# Single-residue edits to a minibinder against a BrnT family toxin

The target was a bacterial toxin of the BrnT family. Its site centred on a β-sheet surface bearing the aromatic residues tryptophan, tyrosine and phenylalanine, bordered by loops and short stretches of helix.

Target sequence: MEWDTANITHIARHNISPDELEEAVFDYPGLWERGRTGRYYLLSRTLSGRYIFAVFEYLKSGLARPVTARDMTDTEKRRYERRRGE

Starting minibinder, 94 residues: QSKASREFQKALREYFKLRRKRAAARGGASKKLEKKLKKFEKVFKKIVKVFRKFGVPVPDDVRPGFLMMYYLPALEKGGKKVQKELLKLLKELQ

Modelled complex:
Amino acid sequence: MEWDTANITHIARHNISPDELEEAVFDYPGLWERGRTGRYYLLSRTLSGRYIFAVFEYLKSGLARPVTARDMTDTEKRRYERRRGE
Amino acid sequence: QSKASREFQKALREYFKLRRKRAAARGGASKKLEKKLKKFEKVFKKIVKVFRKFGVPVPDDVRPGFLMMYYLPALEKGGKKVQKELLKLLKELQ
Repeated sequence: MEWDTANITHIARHNISPDELEEAVFDYPGLWERGRTGRYYLLSRTLSGRYIFAVFEYLKSGLARPVTARDMTDTEKRRYERRRGE
Repeated sequence: QSKASREFQKALREYFKLRRKRAAARGGASKKLEKKLKKFEKVFKKIVKVFRKFGVPVPDDVRPGFLMMYYLPALEKGGKKVQKELLKLLKELQ
């Protein structure tokens, strides 16, 4: 996972640290969806129960770079729970 | 959502459950738990080879949390061929 000053600062505006996003990616089974070309998004949770929506860009190296991360909306939470049960 | 996607997601959920169980074992994980985790990791390495076979660059140090993300472009490139190979490999975990 590729962190830089820009994406760290951007997700911090939503009170999400790199450690929290990494937890949602690496330690919780999230739902991945394809976005626009080169982008993928994740619906997941932290171990403490926080609902996180994140966007990653796919680099030519194959590495994933976080573009943004925030709390899920109520609609996204309902979508996540429905899809998790499918 | 295909059977391949559901089975892959189930395998990842089970792997993370076992990872959490190992993390909670303060005196060290049992031999049985370590053996099961190694089996998942071997299968995941074979899955990475499938993704690379279909033209998706996956880093050598990829962590299991990103595997589903790499599956998406692999599925786009290989379609049902990717699904079939994935299901074959996931059966090794049964």

All structures were computed, and changes in binding were judged from those predictions rather than by experiment. Each step made one edit to the incumbent, the best design up to that point. The first incumbent was the starting design, which could not be placed reliably on the target.

## 1. P57E

P57E, in a binder loop, was predicted to be neutral and was not kept. The modelled Glu57 formed a backbone hydrogen bond to target Tyr58, but the uncertain starting complex offered no proline contacts for comparison.

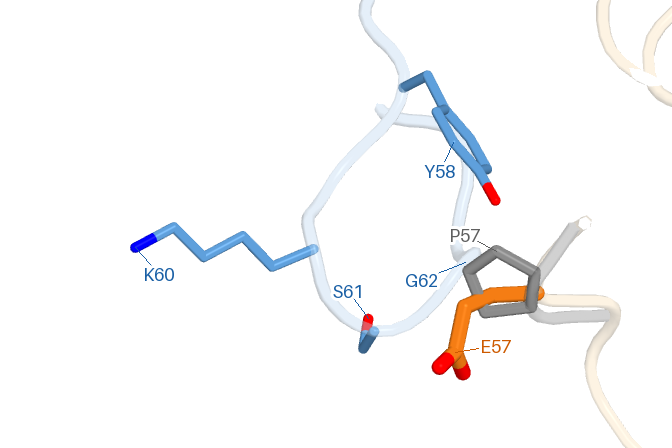
P57E, with the old side chain in gray, the new one in orange, and target Tyr58, Lys60, Ser61 and Gly62 in blue. In every panel, a dashed line is a polar contact in that particular model; the text follows the consensus of the predictions, so the two can differ.

## 2. G65D

G65D, in binder helix 3, gave a poorer predicted binder and was discarded. It put a charged group where there had been no side chain, but neither design had a dependable placement, so contacts could not explain the loss.

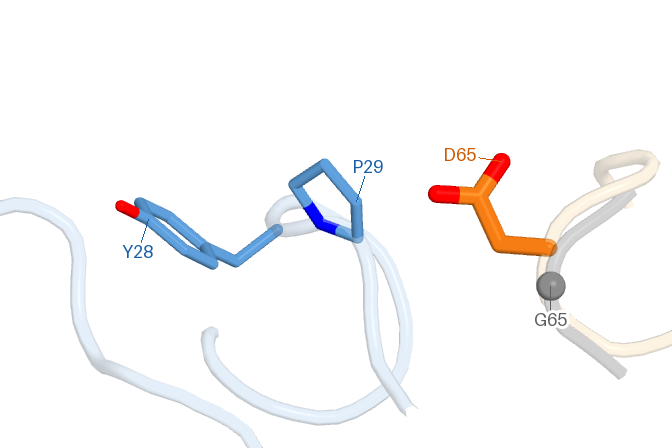
G65D, with the old binder superimposed on the new pose, near target Tyr28 and Pro29.

## 3. Y70K

Y70K, also in helix 3, was predicted to weaken binding and was dropped. An aromatic ring gave way to a flexible, positively charged chain. The binding mode was uncertain before and after, leaving the cause open.

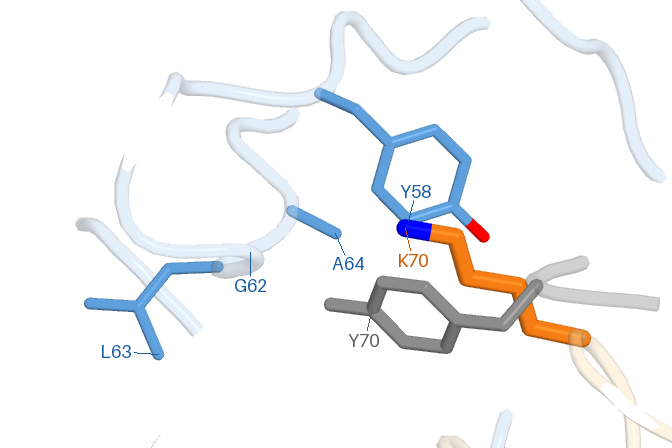
Y70K beside target Tyr58, Gly62, Leu63 and Ala64.

## 4. F16Y

F16Y, in binder helix 1, was a predicted loss, and the incumbent stood. The edit added only a hydroxyl to the ring, and neither complex was defined well enough to show why that mattered.

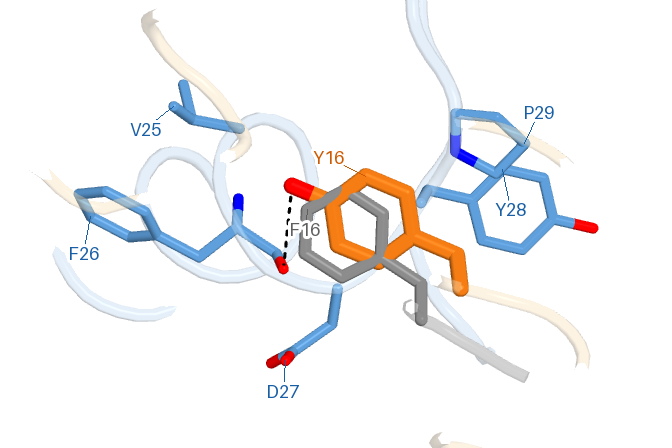
F16Y alongside the target segment from Val25 to Pro29.

## 5. V56I

The loop edit V56I left predicted binding about the same and was not adopted. Ile56 only grazed target Tyr58, which suggested that its extra carbon found little to pack against.

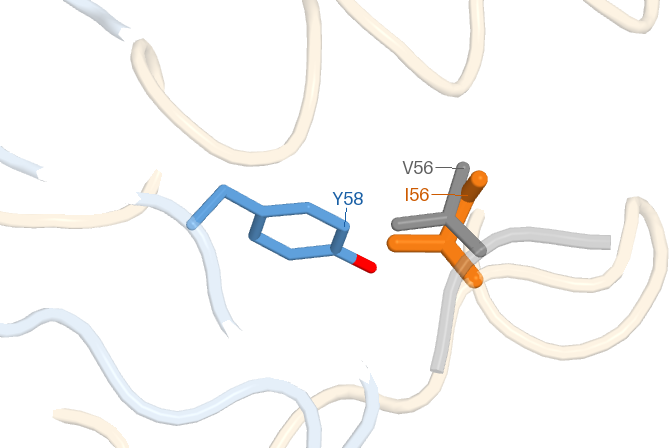
V56I near target Tyr58.

## 6. E76R

E76R, in helix 3, made no appreciable difference to predicted binding, so the starting design remained the incumbent. With this charge reversed, the binder still lacked a well-defined position on the target.

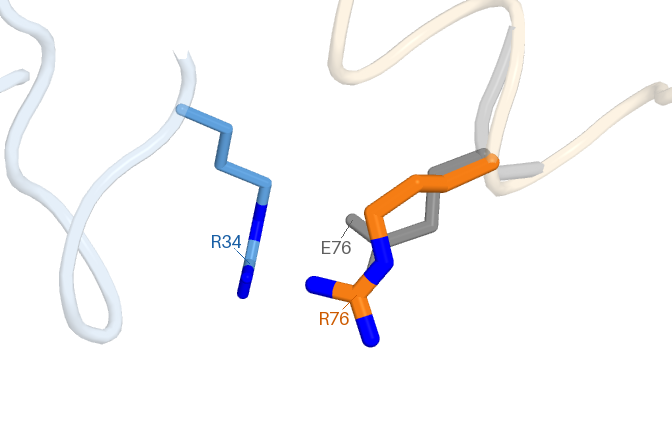
E76R near target Arg34.

## 7. F16H

F16H, in helix 1, was predicted to strengthen binding and produced a new incumbent. The previously uncertain complex now had a defined arrangement, in which His16 rested against target loop residues Tyr28 and Pro29. Histidine is smaller than either phenylalanine or tyrosine and has polar atoms within its ring, so a compact, polar ring may have suited this loop better than a large aromatic one.

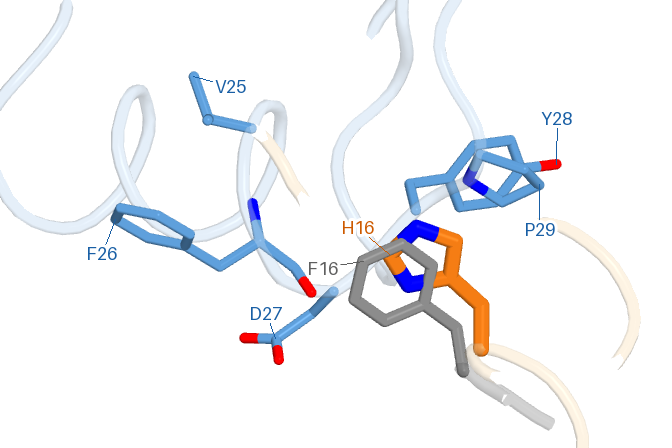
F16H with target Val25, Phe26, Asp27, Tyr28 and Pro29.

## 8. R20A

R20A, a turn further along helix 1, caused a large predicted loss and was rejected. Arg20 had made only glancing contact with target Asp27 and Pro29, yet the alanine variant could no longer be placed reliably. Attraction to the acidic Asp27 may have contributed, although such light contacts did not account for the size of the effect.

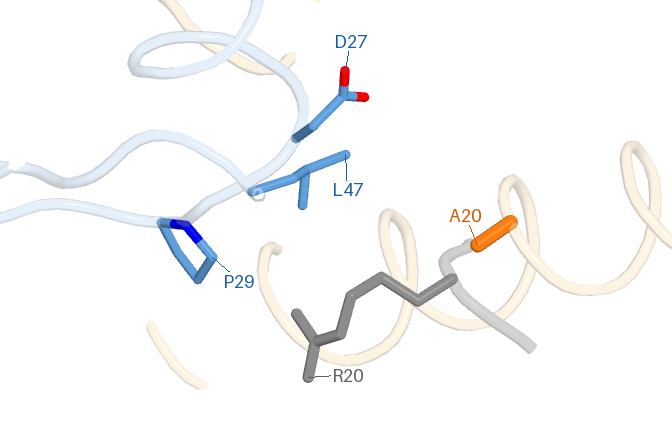
R20A near target Asp27, Pro29 and Leu47.

## 9. L72V

With L72V in helix 3, the design was less likely to bind, by the model, and leucine was retained. Leu72 had lain against target Trp32, Glu33, Arg34 and Tyr40, whereas the variant had no settled binding mode. Valine is shorter and less favorable in helices, and may have failed to reach across this patch of sheet.

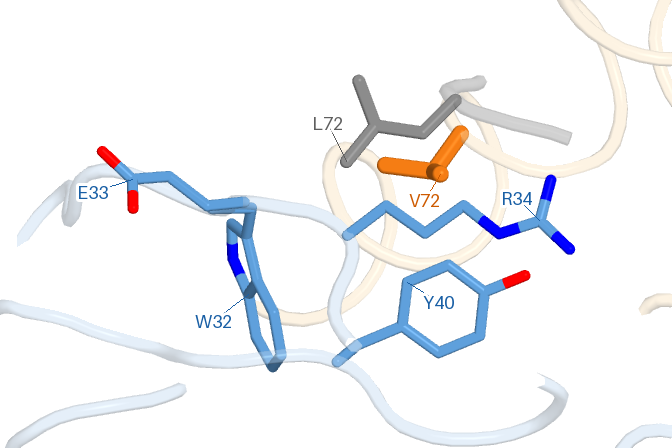
L72V with target Trp32, Glu33, Arg34 and Tyr40.

## 10. L72M

L72M was predicted to be deleterious and was not kept. Leucine's packing around target Trp32 and Tyr40 again gave way to an uncertain complex. Since both a shorter and a longer hydrophobic residue did worse, the patch appeared to favor leucine's particular branched shape.

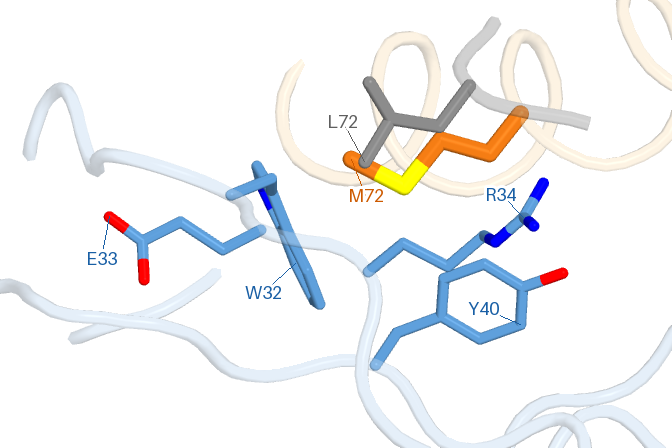
L72M with target Trp32, Glu33, Arg34 and Tyr40.

## 11. F66Y

F66Y, in helix 3, yielded a far poorer predicted binder and was discarded. Phe66 had nestled among target Met1, Val25, Phe26, Trp32, Phe56 and Ala64, while the tyrosine variant had no reliable placement. This nonpolar pocket probably lacked either the room or the hydrogen-bond partner needed to bury a hydroxyl.

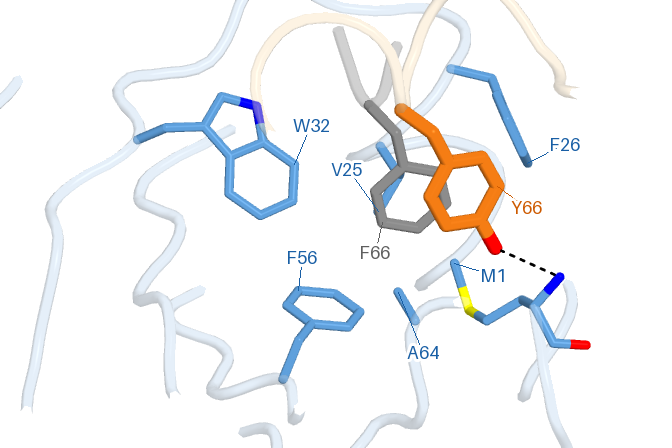
F66Y with target Met1, Val25, Phe26, Trp32, Phe56 and Ala64.

## 12. Q9D

Q9D, in helix 1, was predicted to weaken binding, and the incumbent was unchanged. Gln9 had hydrogen-bonded to the backbone of target Gly30, and the complex became uncertain without it. Aspartate is shorter and cannot ordinarily donate a side-chain hydrogen bond, either of which could have broken that link.

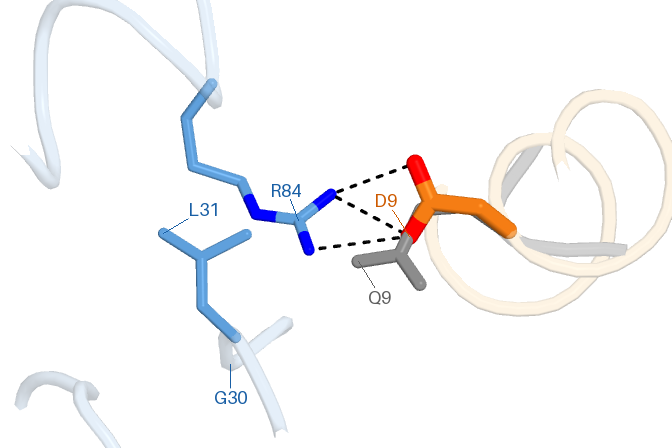
Q9D near target Gly30, Leu31 and Arg84.

## 13. P57K

The loop edit P57K was a predicted gain and joined F16H in the incumbent. Pro57 had leaned on target Tyr58 and Gly62. Lys57 instead formed a backbone hydrogen bond to Tyr58, hydrogen-bonded to the backbone of target Lys60 and lay against Ser61.

Replacing proline frees a backbone NH, but glutamate had also bonded to Tyr58 in step 1 without benefit. Lysine's additional contacts may therefore have mattered, although glutamate was tried before F16H and the comparison was indirect.

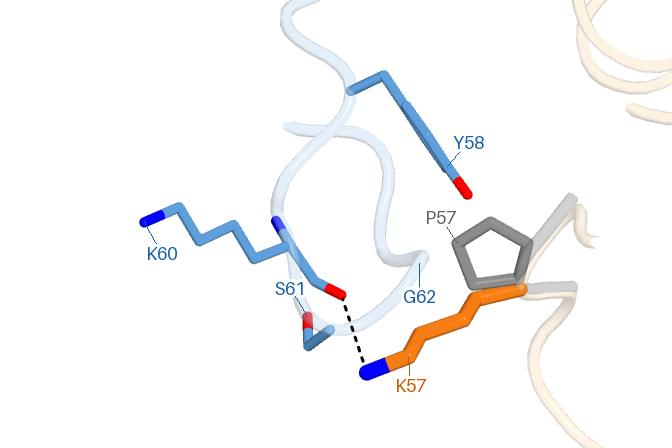
P57K beside target Tyr58, Lys60, Ser61 and Gly62.

## 14. I47V

I47V, in binder helix 2, was predicted to be strongly deleterious and was dropped. Neither residue made persistent contact with the target, so the interface did not explain the result. Removing a carbon may have loosened the binder's own packing.

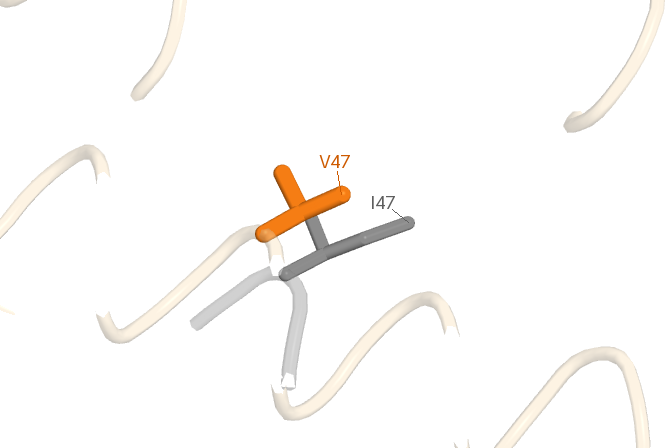
I47V, with no target residue close enough to be drawn.

## 15. P73I

P73I, in helix 3, gave a far better predicted binder and was carried forward. Pro73 had contacted target Tyr40, while Ile73 reached both Tyr40 and Tyr58. The larger hydrophobic side chain plausibly fitted these rings better, and removing proline may also have steadied the helix.

Contacts shifted elsewhere too. Binder Gln9 gained packing against target Leu31, and binder Glu76 gained a hydrogen bond to target Tyr40. Binder His16 lost a hydrogen bond to the backbone of target Phe26, and binder Tyr70 and Leu72 stopped packing against target Gly62 and Arg34, respectively.

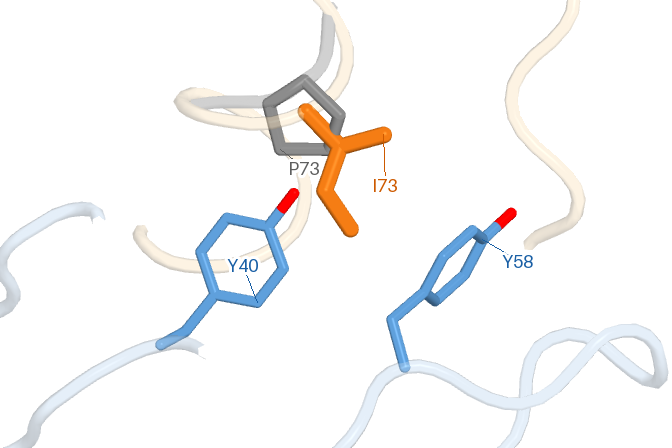
P73I with target Tyr40 and Tyr58.

## 16. R19Q

R19Q, in helix 1, was neutral in the predictions and was not adopted. Arg19 had merely brushed target Asp27, and Gln19 made no lasting contact, consistent with a peripheral position.

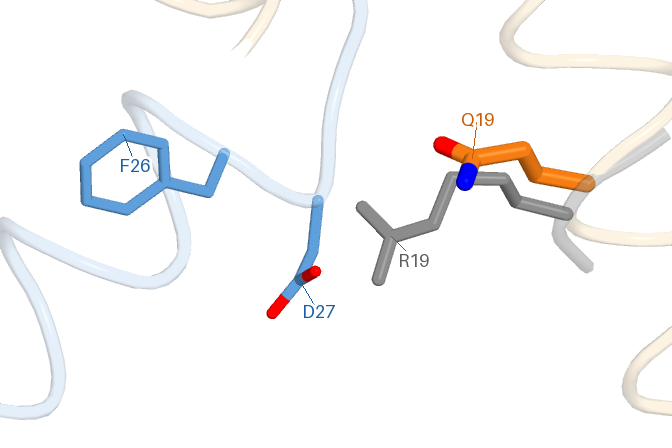
R19Q near target Phe26 and Asp27.

The best design overall combined F16H, P57K and P73I. It was a far better predicted binder than the starting design, and its interface was modelled with confidence.

Final sequence: QSKASREFQKALREYHKLRRKRAAARGGASKKLEKKLKKFEKVFKKIVKVFRKFGVKVPDDVRPGFLMMYYLIALEKGGKKVQKELLKLLKELQ

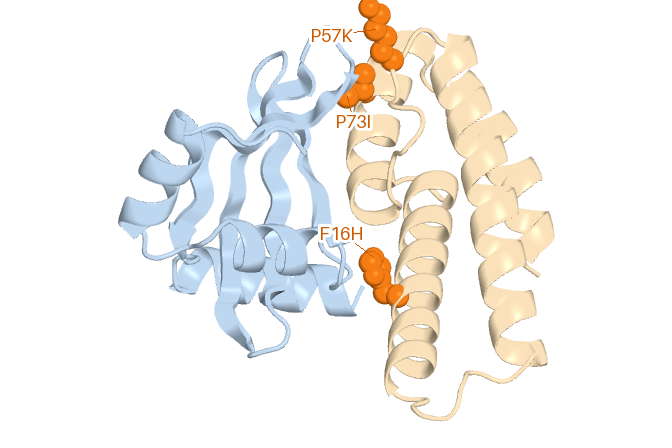
The final complex, with the target in pale blue, the binder in pale orange, and the side chains changed by F16H, P57K and P73I as orange spheres.

## What the predictions favored

The predictions favored a closely fitted hydrophobic helix across the target's sheet. Binder Phe66 filled the nonpolar pocket, Met68, Met69 and Leu72 covered target Trp32, and Ile73 spanned target Tyr40 and Tyr58. Binder Tyr70 also lay against Tyr58 and hydrogen-bonded to the backbone of target Gly62.

Polar contacts surrounded this core. Binder Gln9 and Lys57 bonded to the backbone of target loops, Gly65 made a backbone hydrogen bond to target Trp32, and Glu76 formed a salt bridge with target Arg34. Beside the target loop from Asp27 to Pro29, histidine was preferred at binder position 16, and arginine over alanine at 20.

Edits to avoid, by the model, were tyrosine at binder position 16 or 66, aspartate at 9 or 65, lysine at 70, and valine or methionine at 72. Shortening Arg20 or Ile47 brought large predicted losses, so sparse target contact did not make a binder residue safe to trim.